# Mutating a nanobody against a rhodanese-like protein

The target is a rhodanese-like domain-containing protein from Mollicutes.

Target sequence: MKNSIEISNEKFFELLDKGWQVIDVRDKYEYENFEKFLPSLNISYPEVLEDVKKKWPNLDAKLIFVCNHGNRSGLTARYLHKLGYFNVYVLDTGIAGL

Starting nanobody, numbered sequentially along the chain: QVQLVESGGGLVQPGGRLRLSCAASGFTSDIDIMQWYRQSPGTERELVAAILVDNNYTDYGDSVKGRFTISRDNAKTTVYLEMNSLKPEDTATYYCSAFHDGKLYWGRGTQVTVSS

The two are predicted to dock like this:
Amino acid sequence: MKNSIEISNEKFFELLDKGWQVIDVRDKYEYENFEKFLPSLNISYPEVLEDVKKKWPNLDAKLIFVCNHGNRSGLTARYLHKLGYFNVYVLDTGIAGL
Amino acid sequence: QVQLVESGGGLVQPGGRLRLSCAASGFTSDIDIMQWYRQSPGTERELVAAILVDNNYTDYGDSVKGRFTISRDNAKTTVYLEMNSLKPEDTATYYCSAFHDGKLYWGRGTQVTVSS
């Protein structure tokens, strides 16, 4: 069951072509030692939650959160939606499905 | 005073189950996220499970998905972790964590040991 936050692989690549930022919310060890999508910025799940407005002062920031299977990224995106960031999505399959 | 108190840890055989509890107190407004992390010696803390308080959206670490369940009791501001089909790899100190007003808070942890 999908909602408006989770996006397909096809939509993911469409948004990348439009300049959306990929944020990999896995921890540093995972990002450094396992497969990752590039280009991306690694900001671990706890780091994203702390000081969101400092990282993205503009509520119109265009972000796609990824992790291994979409789990941590789903929580992250929903929290940012609560804060007023409505241009945020989650890669439904995670990196594992790319 | 903000406080997170874990309980329910212990020694259990492989394939067993445990239920952890975390009581939250002293928060002046609603907690945004309640979660469980764990840490084994020589490793970094890893997210086990999380629940977004306002809509009960849940998330699980890959290694525990399908075996562990996070839930909460609104009446007592308590969050639970039901752990089933426990494996030696689940041996760790389990920490309750709350995300509130832009900050993460941590409990002292409870030890879970899975050994034959």

All structures and changes in binding described here come from computation, not experiment.

## Round 1

Mutating the binder's isoleucine 33 to tyrosine and leucine 104 to tyrosine is predicted to be very harmful. In the parent, Ile33 in CDR1 rests against the target's Leu49, and Leu104 in CDR3 against its Glu50. The variant cannot be placed reliably on the target. One or both rings may be too bulky, and we keep the parent.

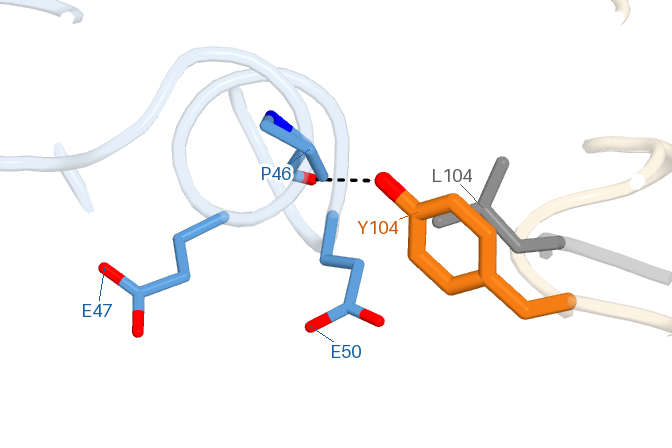
Leucine 104 to tyrosine near Pro46, Glu47 and Glu50, with the old side chain gray, the new one orange and target residues blue. Each close-up shows one of several predicted models, with close polar atoms joined by dashes; the text goes by what most predictions agree on, which may be fewer bonds.

## Round 2

With leucine 52 to isoleucine and glycine 102 to leucine, the design ranks better and becomes the parent. In CDR2, Leu52 lay against the target's Arg78, and Ile52 reaches Leu75 as well. Leu102 in CDR3 brushes more of the target than glycine did, but only lightly. Elsewhere, the binder's Ile33 gains the target's Tyr79, while its Asp59 loses a hydrogen bond to the target's Arg72 backbone. Extra hydrophobic contact plausibly helps, though neither mutation is isolated.

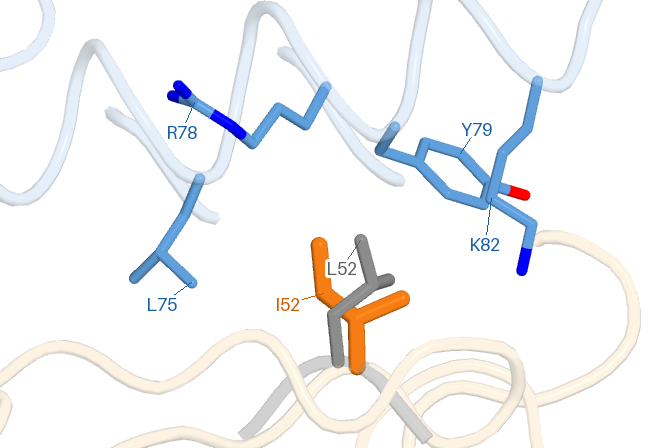
Leucine 52 to isoleucine, with the target's Leu75, Arg78, Tyr79 and Lys82.

## Round 3

Changing phenylalanine 99 to leucine increases predicted affinity greatly, and we carry it forward. The CDR3 phenylalanine touched the target's Leu49, Glu50 and Tyr79. Leucine keeps the two hydrophobic partners and drops the glutamate, while the binder's Leu102 settles against Tyr79. I suspect the smaller side chain fits more easily between Leu49 and Tyr79 without crowding a carboxylate.

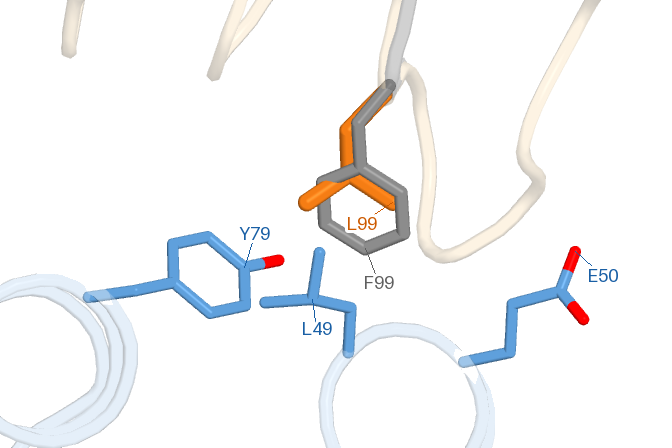
Phenylalanine 99 to leucine, with the target's Leu49, Glu50 and Tyr79.

## Round 4

The calculation strongly disfavors alanine 50 to asparagine combined with leucine 102 to isoleucine. The parent's Ala50, in CDR2, meets the target's Leu75, and its Leu102 meets Lys53 and Tyr79. No trustworthy complex emerges for the variant. A larger, polar amide could sit badly against Leu75, although the isoleucine may contribute too.

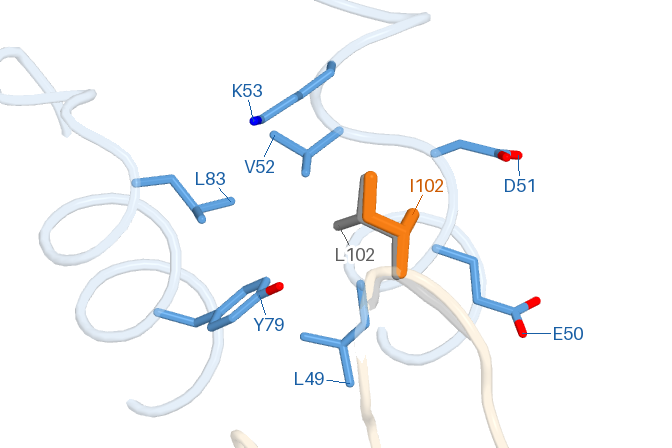
Leucine 102 to isoleucine, overlaid on the parent's pose, near the target's Leu49, Glu50, Asp51, Val52, Lys53, Tyr79 and Leu83.

## Round 5

Together, aspartate 59 to glutamate and leucine 99 to valine are predicted to be harmless, with no real gain, so the parent stays. Glu59 in CDR2 keeps the target's Asn71 and Leu75, and Val99 keeps Leu49 and Tyr79. Nearby changes may cancel out. For example, the binder's Tyr37 gains the target's Tyr45, and its Leu102 trades contact with Tyr79 for a backbone hydrogen bond to Asp51.

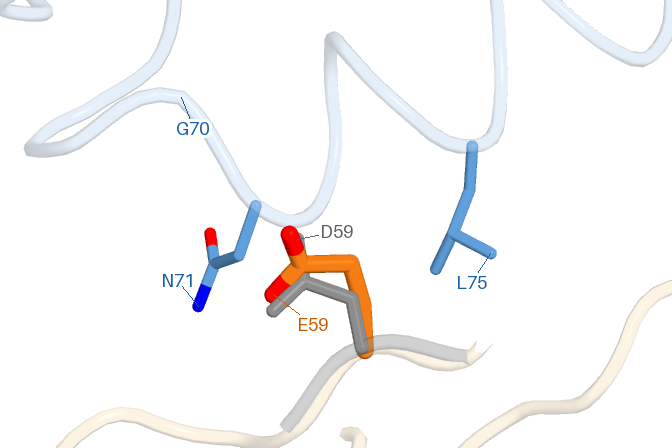
Aspartate 59 to glutamate, with the target's Gly70, Asn71 and Leu75.

## Round 6

Isoleucine 52 to phenylalanine, with leucine 102 to glycine, is superior by the score and gives a new parent. The ring keeps the target's Leu75 and Arg78 and extends to Tyr79 and Lys82. Such a helical surface should suit an aromatic, since arginine and lysine offer long aliphatic stems as well as charge.

The restored Gly102 gives up the target's Lys53 and Tyr79 but forms a backbone-to-backbone hydrogen bond with Asp51. The binder's Gln35 and Tyr37 also close onto the target's Tyr45, with Tyr37 reaching Pro46 too. Either mutation could account for the gain.

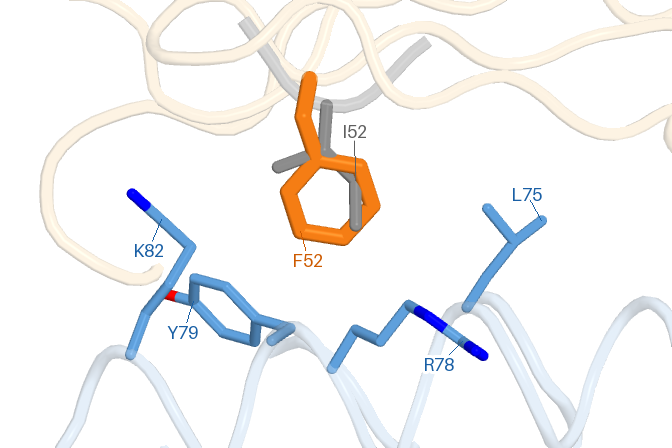
Isoleucine 52 to phenylalanine, with the target's Leu75, Arg78, Tyr79 and Lys82.

## Round 7

Predicted affinity decreases sharply on changing phenylalanine 52 to methionine. Of the ring's partners on the target, methionine retains only Arg78, losing Leu75, Tyr79 and Lys82. The binder's Asp62 also loses its hydrogen bond to the target's Asn71. Hydrophobicity alone seems insufficient here, as a thin, flexible chain cannot cover what a broad ring does. Phe52 stays.

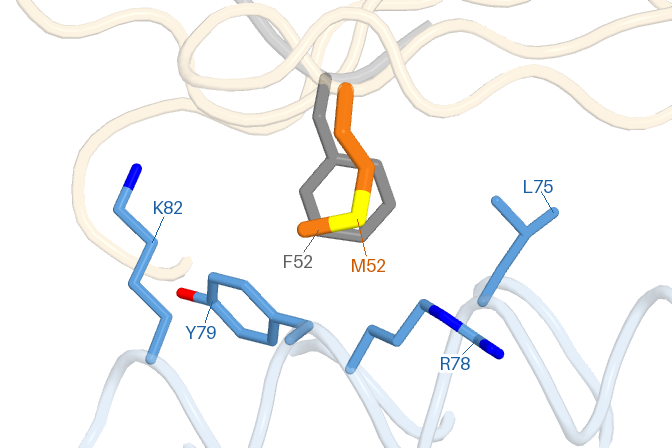
Phenylalanine 52 to methionine, with the target's Leu75, Arg78, Tyr79 and Lys82.

## Round 8

Glutamine 35 to leucine ranks far worse than the parent. This CDR1 glutamine both lies against the target's Tyr45 and hydrogen-bonds to it, whereas leucine cannot make the bond and hardly reaches the tyrosine. A new salt bridge from the binder's Arg45 to the target's Glu47 does not compensate. The position appears to need its polar amide.

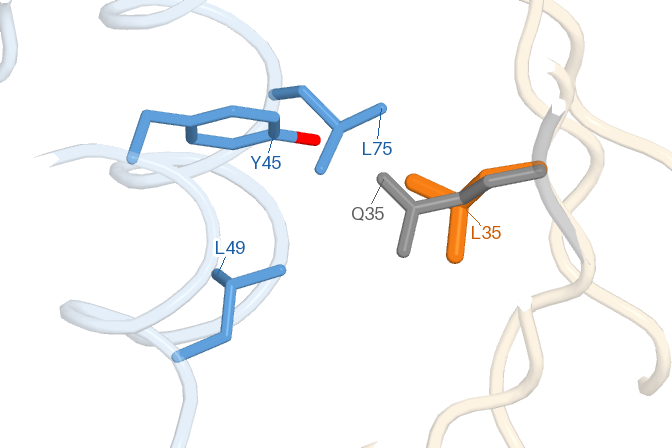
Glutamine 35 to leucine, with the target's Tyr45, Leu49 and Leu75.

## Round 9

The pairing of alanine 50 to leucine and leucine 104 to proline is heavily disfavored by the calculation, and its binding mode is uncertain. The parent's Leu104 touches the target's Pro46 and Glu50 and hydrogen-bonds to Glu50 through its backbone. Proline lacks a backbone NH and could break that bond, while leucine at 50 could crowd the target's Leu75.

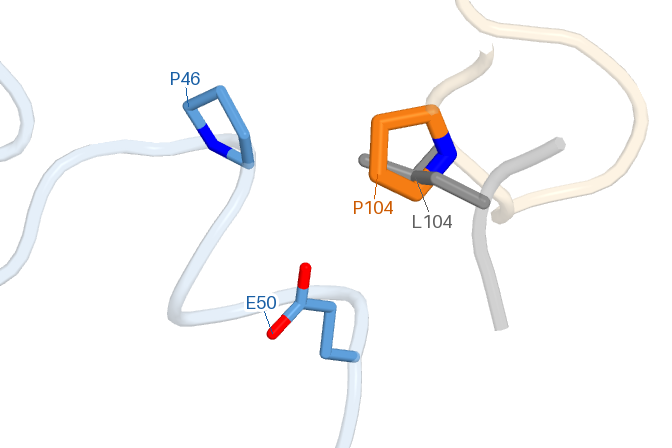
Leucine 104 to proline, with the target's Pro46 and Glu50.

## Round 10

Mutating leucine 99 to aspartate and leucine 104 to methionine makes the design far inferior by the score. Again there is no dependable complex to inspect. Aspartate would put a charge against the target's Leu49 and Tyr79, near the like-charged Glu50. That seems the likelier problem, but methionine may also fit less well than leucine against Pro46 and Glu50.

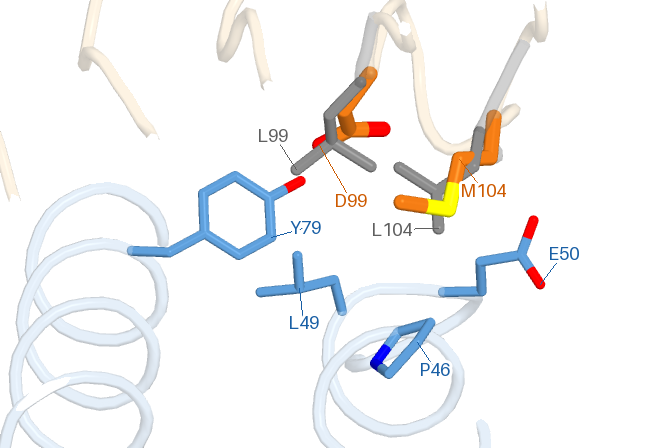
Leucine 99 to aspartate and leucine 104 to methionine, overlaid on the parent's pose, near the target's Pro46, Leu49, Glu50 and Tyr79.

## Round 11

Alanine 50 to valine, alongside leucine 104 to proline, ranks much worse, with no convincing placement on the target. Choosing a smaller residue than leucine to face the target's Leu75 does not rescue the combination from round 9. The shared proline could explain both results, but so could a site at 50 with room only for alanine.

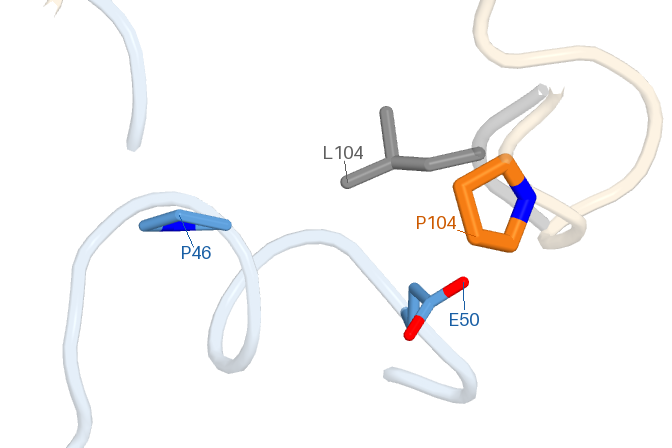
Leucine 104 to proline, overlaid on the parent's pose, near the target's Pro46 and Glu50.

## Round 12

Tyrosine 57 to leucine plus leucine 99 to phenylalanine brings a large decrease in predicted affinity. Tyr57 in CDR2 covers the target's Leu75 and Arg78 and hydrogen-bonds to the arginine, while leucine keeps only nonpolar contact with Arg78. Phe99 touches the target's Glu50 again, and the target's Asp51 loses both its hydrogen bond to Gly102 and its salt bridge to Lys103 in CDR3. Both mutations may cost something, and round 3 has already favored leucine at 99.

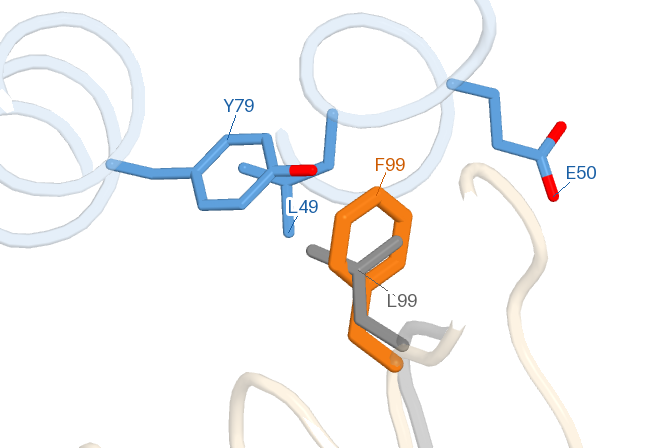
Leucine 99 to phenylalanine, with the target's Leu49, Glu50 and Tyr79.

## Round 13

On its own, tyrosine 57 to tryptophan is predicted to be harmful. The indole still covers the target's Leu75 and Arg78, but the hydrogen bond to Arg78 disappears. This suggests that tyrosine's hydroxyl supplies something a larger ring cannot replace, so Tyr57 stays.

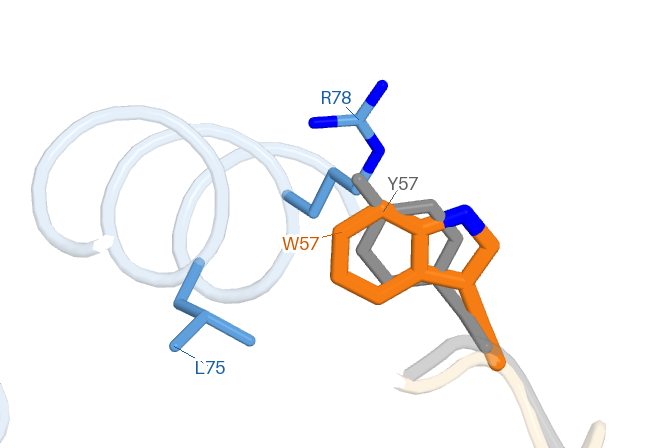
Tyrosine 57 to tryptophan, with the target's Leu75 and Arg78.

## Round 14

Combining aspartate 59 to glutamate with leucine 104 to isoleucine is inferior by the score. Both positions keep their target partners, including the backbone hydrogen bond from 104 to Glu50. The only loss is between the binder's framework Glu44 and the target's Asp27, a like-charged pair, so the contacts do not explain the result.

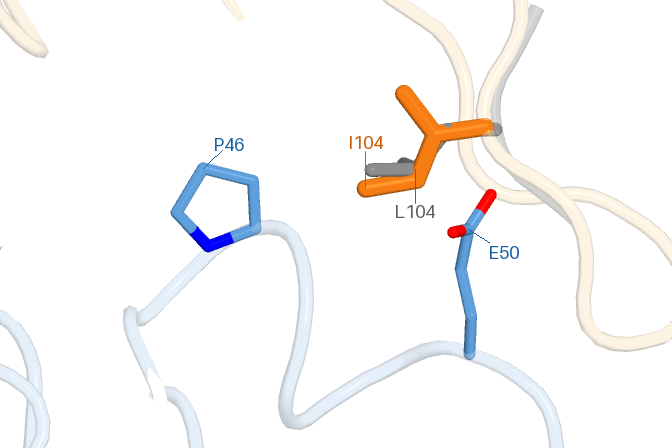
Leucine 104 to isoleucine, with the target's Pro46 and Glu50.

## Round 15

The variant carrying aspartate 54 to serine and tyrosine 57 to phenylalanine ranks worse. Asp54 in CDR2 forms a salt bridge with the target's Lys82, which the short, neutral serine only grazes. Phe57 still covers the target's Leu75 and Arg78 but has no hydroxyl to bond with the arginine. Either lost polar interaction could explain the decline.

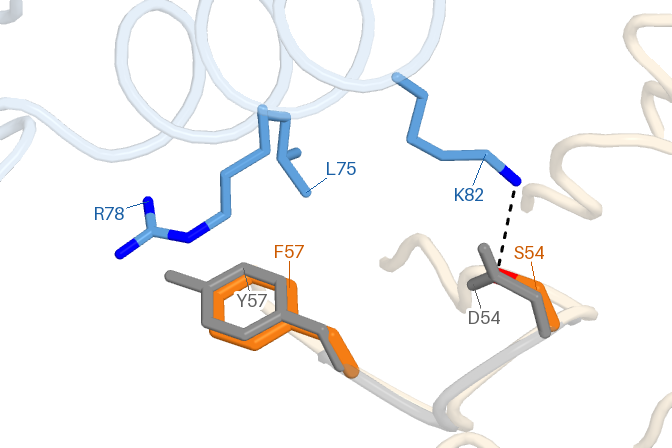
Tyrosine 57 to phenylalanine and aspartate 54 to serine, with the target's Leu75, Arg78 and Lys82.

## Round 16

The calculation disfavors aspartate 59 to glutamate paired with leucine 99 to isoleucine. Glu59 still meets the target's Asn71 and Leu75, and Ile99 its Leu49 and Tyr79. The binder's Gln35 sits less snugly against the target's Tyr45, and Glu44 loses contact with the target's Asp27. These small shifts give no clear cause, and the parent stands.

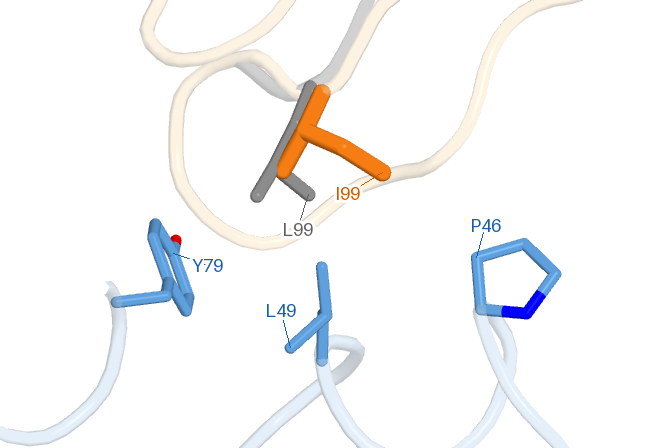
Leucine 99 to isoleucine, with the target's Pro46, Leu49 and Tyr79.

## What this target wants

The best design comes from round 6. It ranks far better than the start and has a confidently predicted interface, yet differs only by leucine 52 to phenylalanine and phenylalanine 99 to leucine.

Final sequence: QVQLVESGGGLVQPGGRLRLSCAASGFTSDIDIMQWYRQSPGTERELVAAIFVDNNYTDYGDSVKGRFTISRDNAKTTVYLEMNSLKPEDTATYYCSALHDGKLYWGRGTQVTVSS

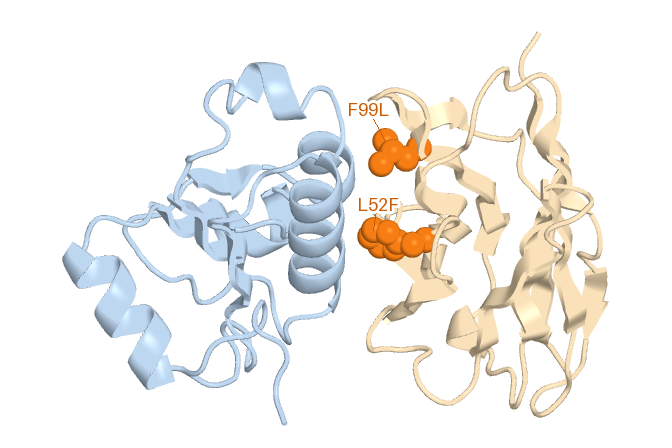
The whole final complex, with the target pale blue, the binder pale orange and side chains that differ from the start as orange spheres.

The predictions favor hydrophobic side chains matched in shape to the target's helices. Binder position 52 does best with a phenylalanine spanning the target's Leu75, Arg78, Tyr79 and Lys82. Position 99 prefers an aliphatic residue against Leu49 and Tyr79: leucine is clearly favored over phenylalanine, and valine is tolerated in one pairing.

Around these, the predictions favor keeping specific polar links from binder to target: Gln35 to Tyr45, Tyr57 to Arg78, and the Leu104 backbone to Glu50. The best design also holds Asp54 against the target's Lys82, and Gly102 and Lys103 against its Asp51. Of all these, only Gln35 and Tyr57 are tested by single mutations.

The clearest things to avoid are methionine at 52, leucine at 35 and tryptophan at 57. With less certainty, because they come only in pairs, the calculations also argue against anything larger than alanine at 50, tyrosine at 33, aspartate at 99 and replacing Leu104, especially with proline or tyrosine.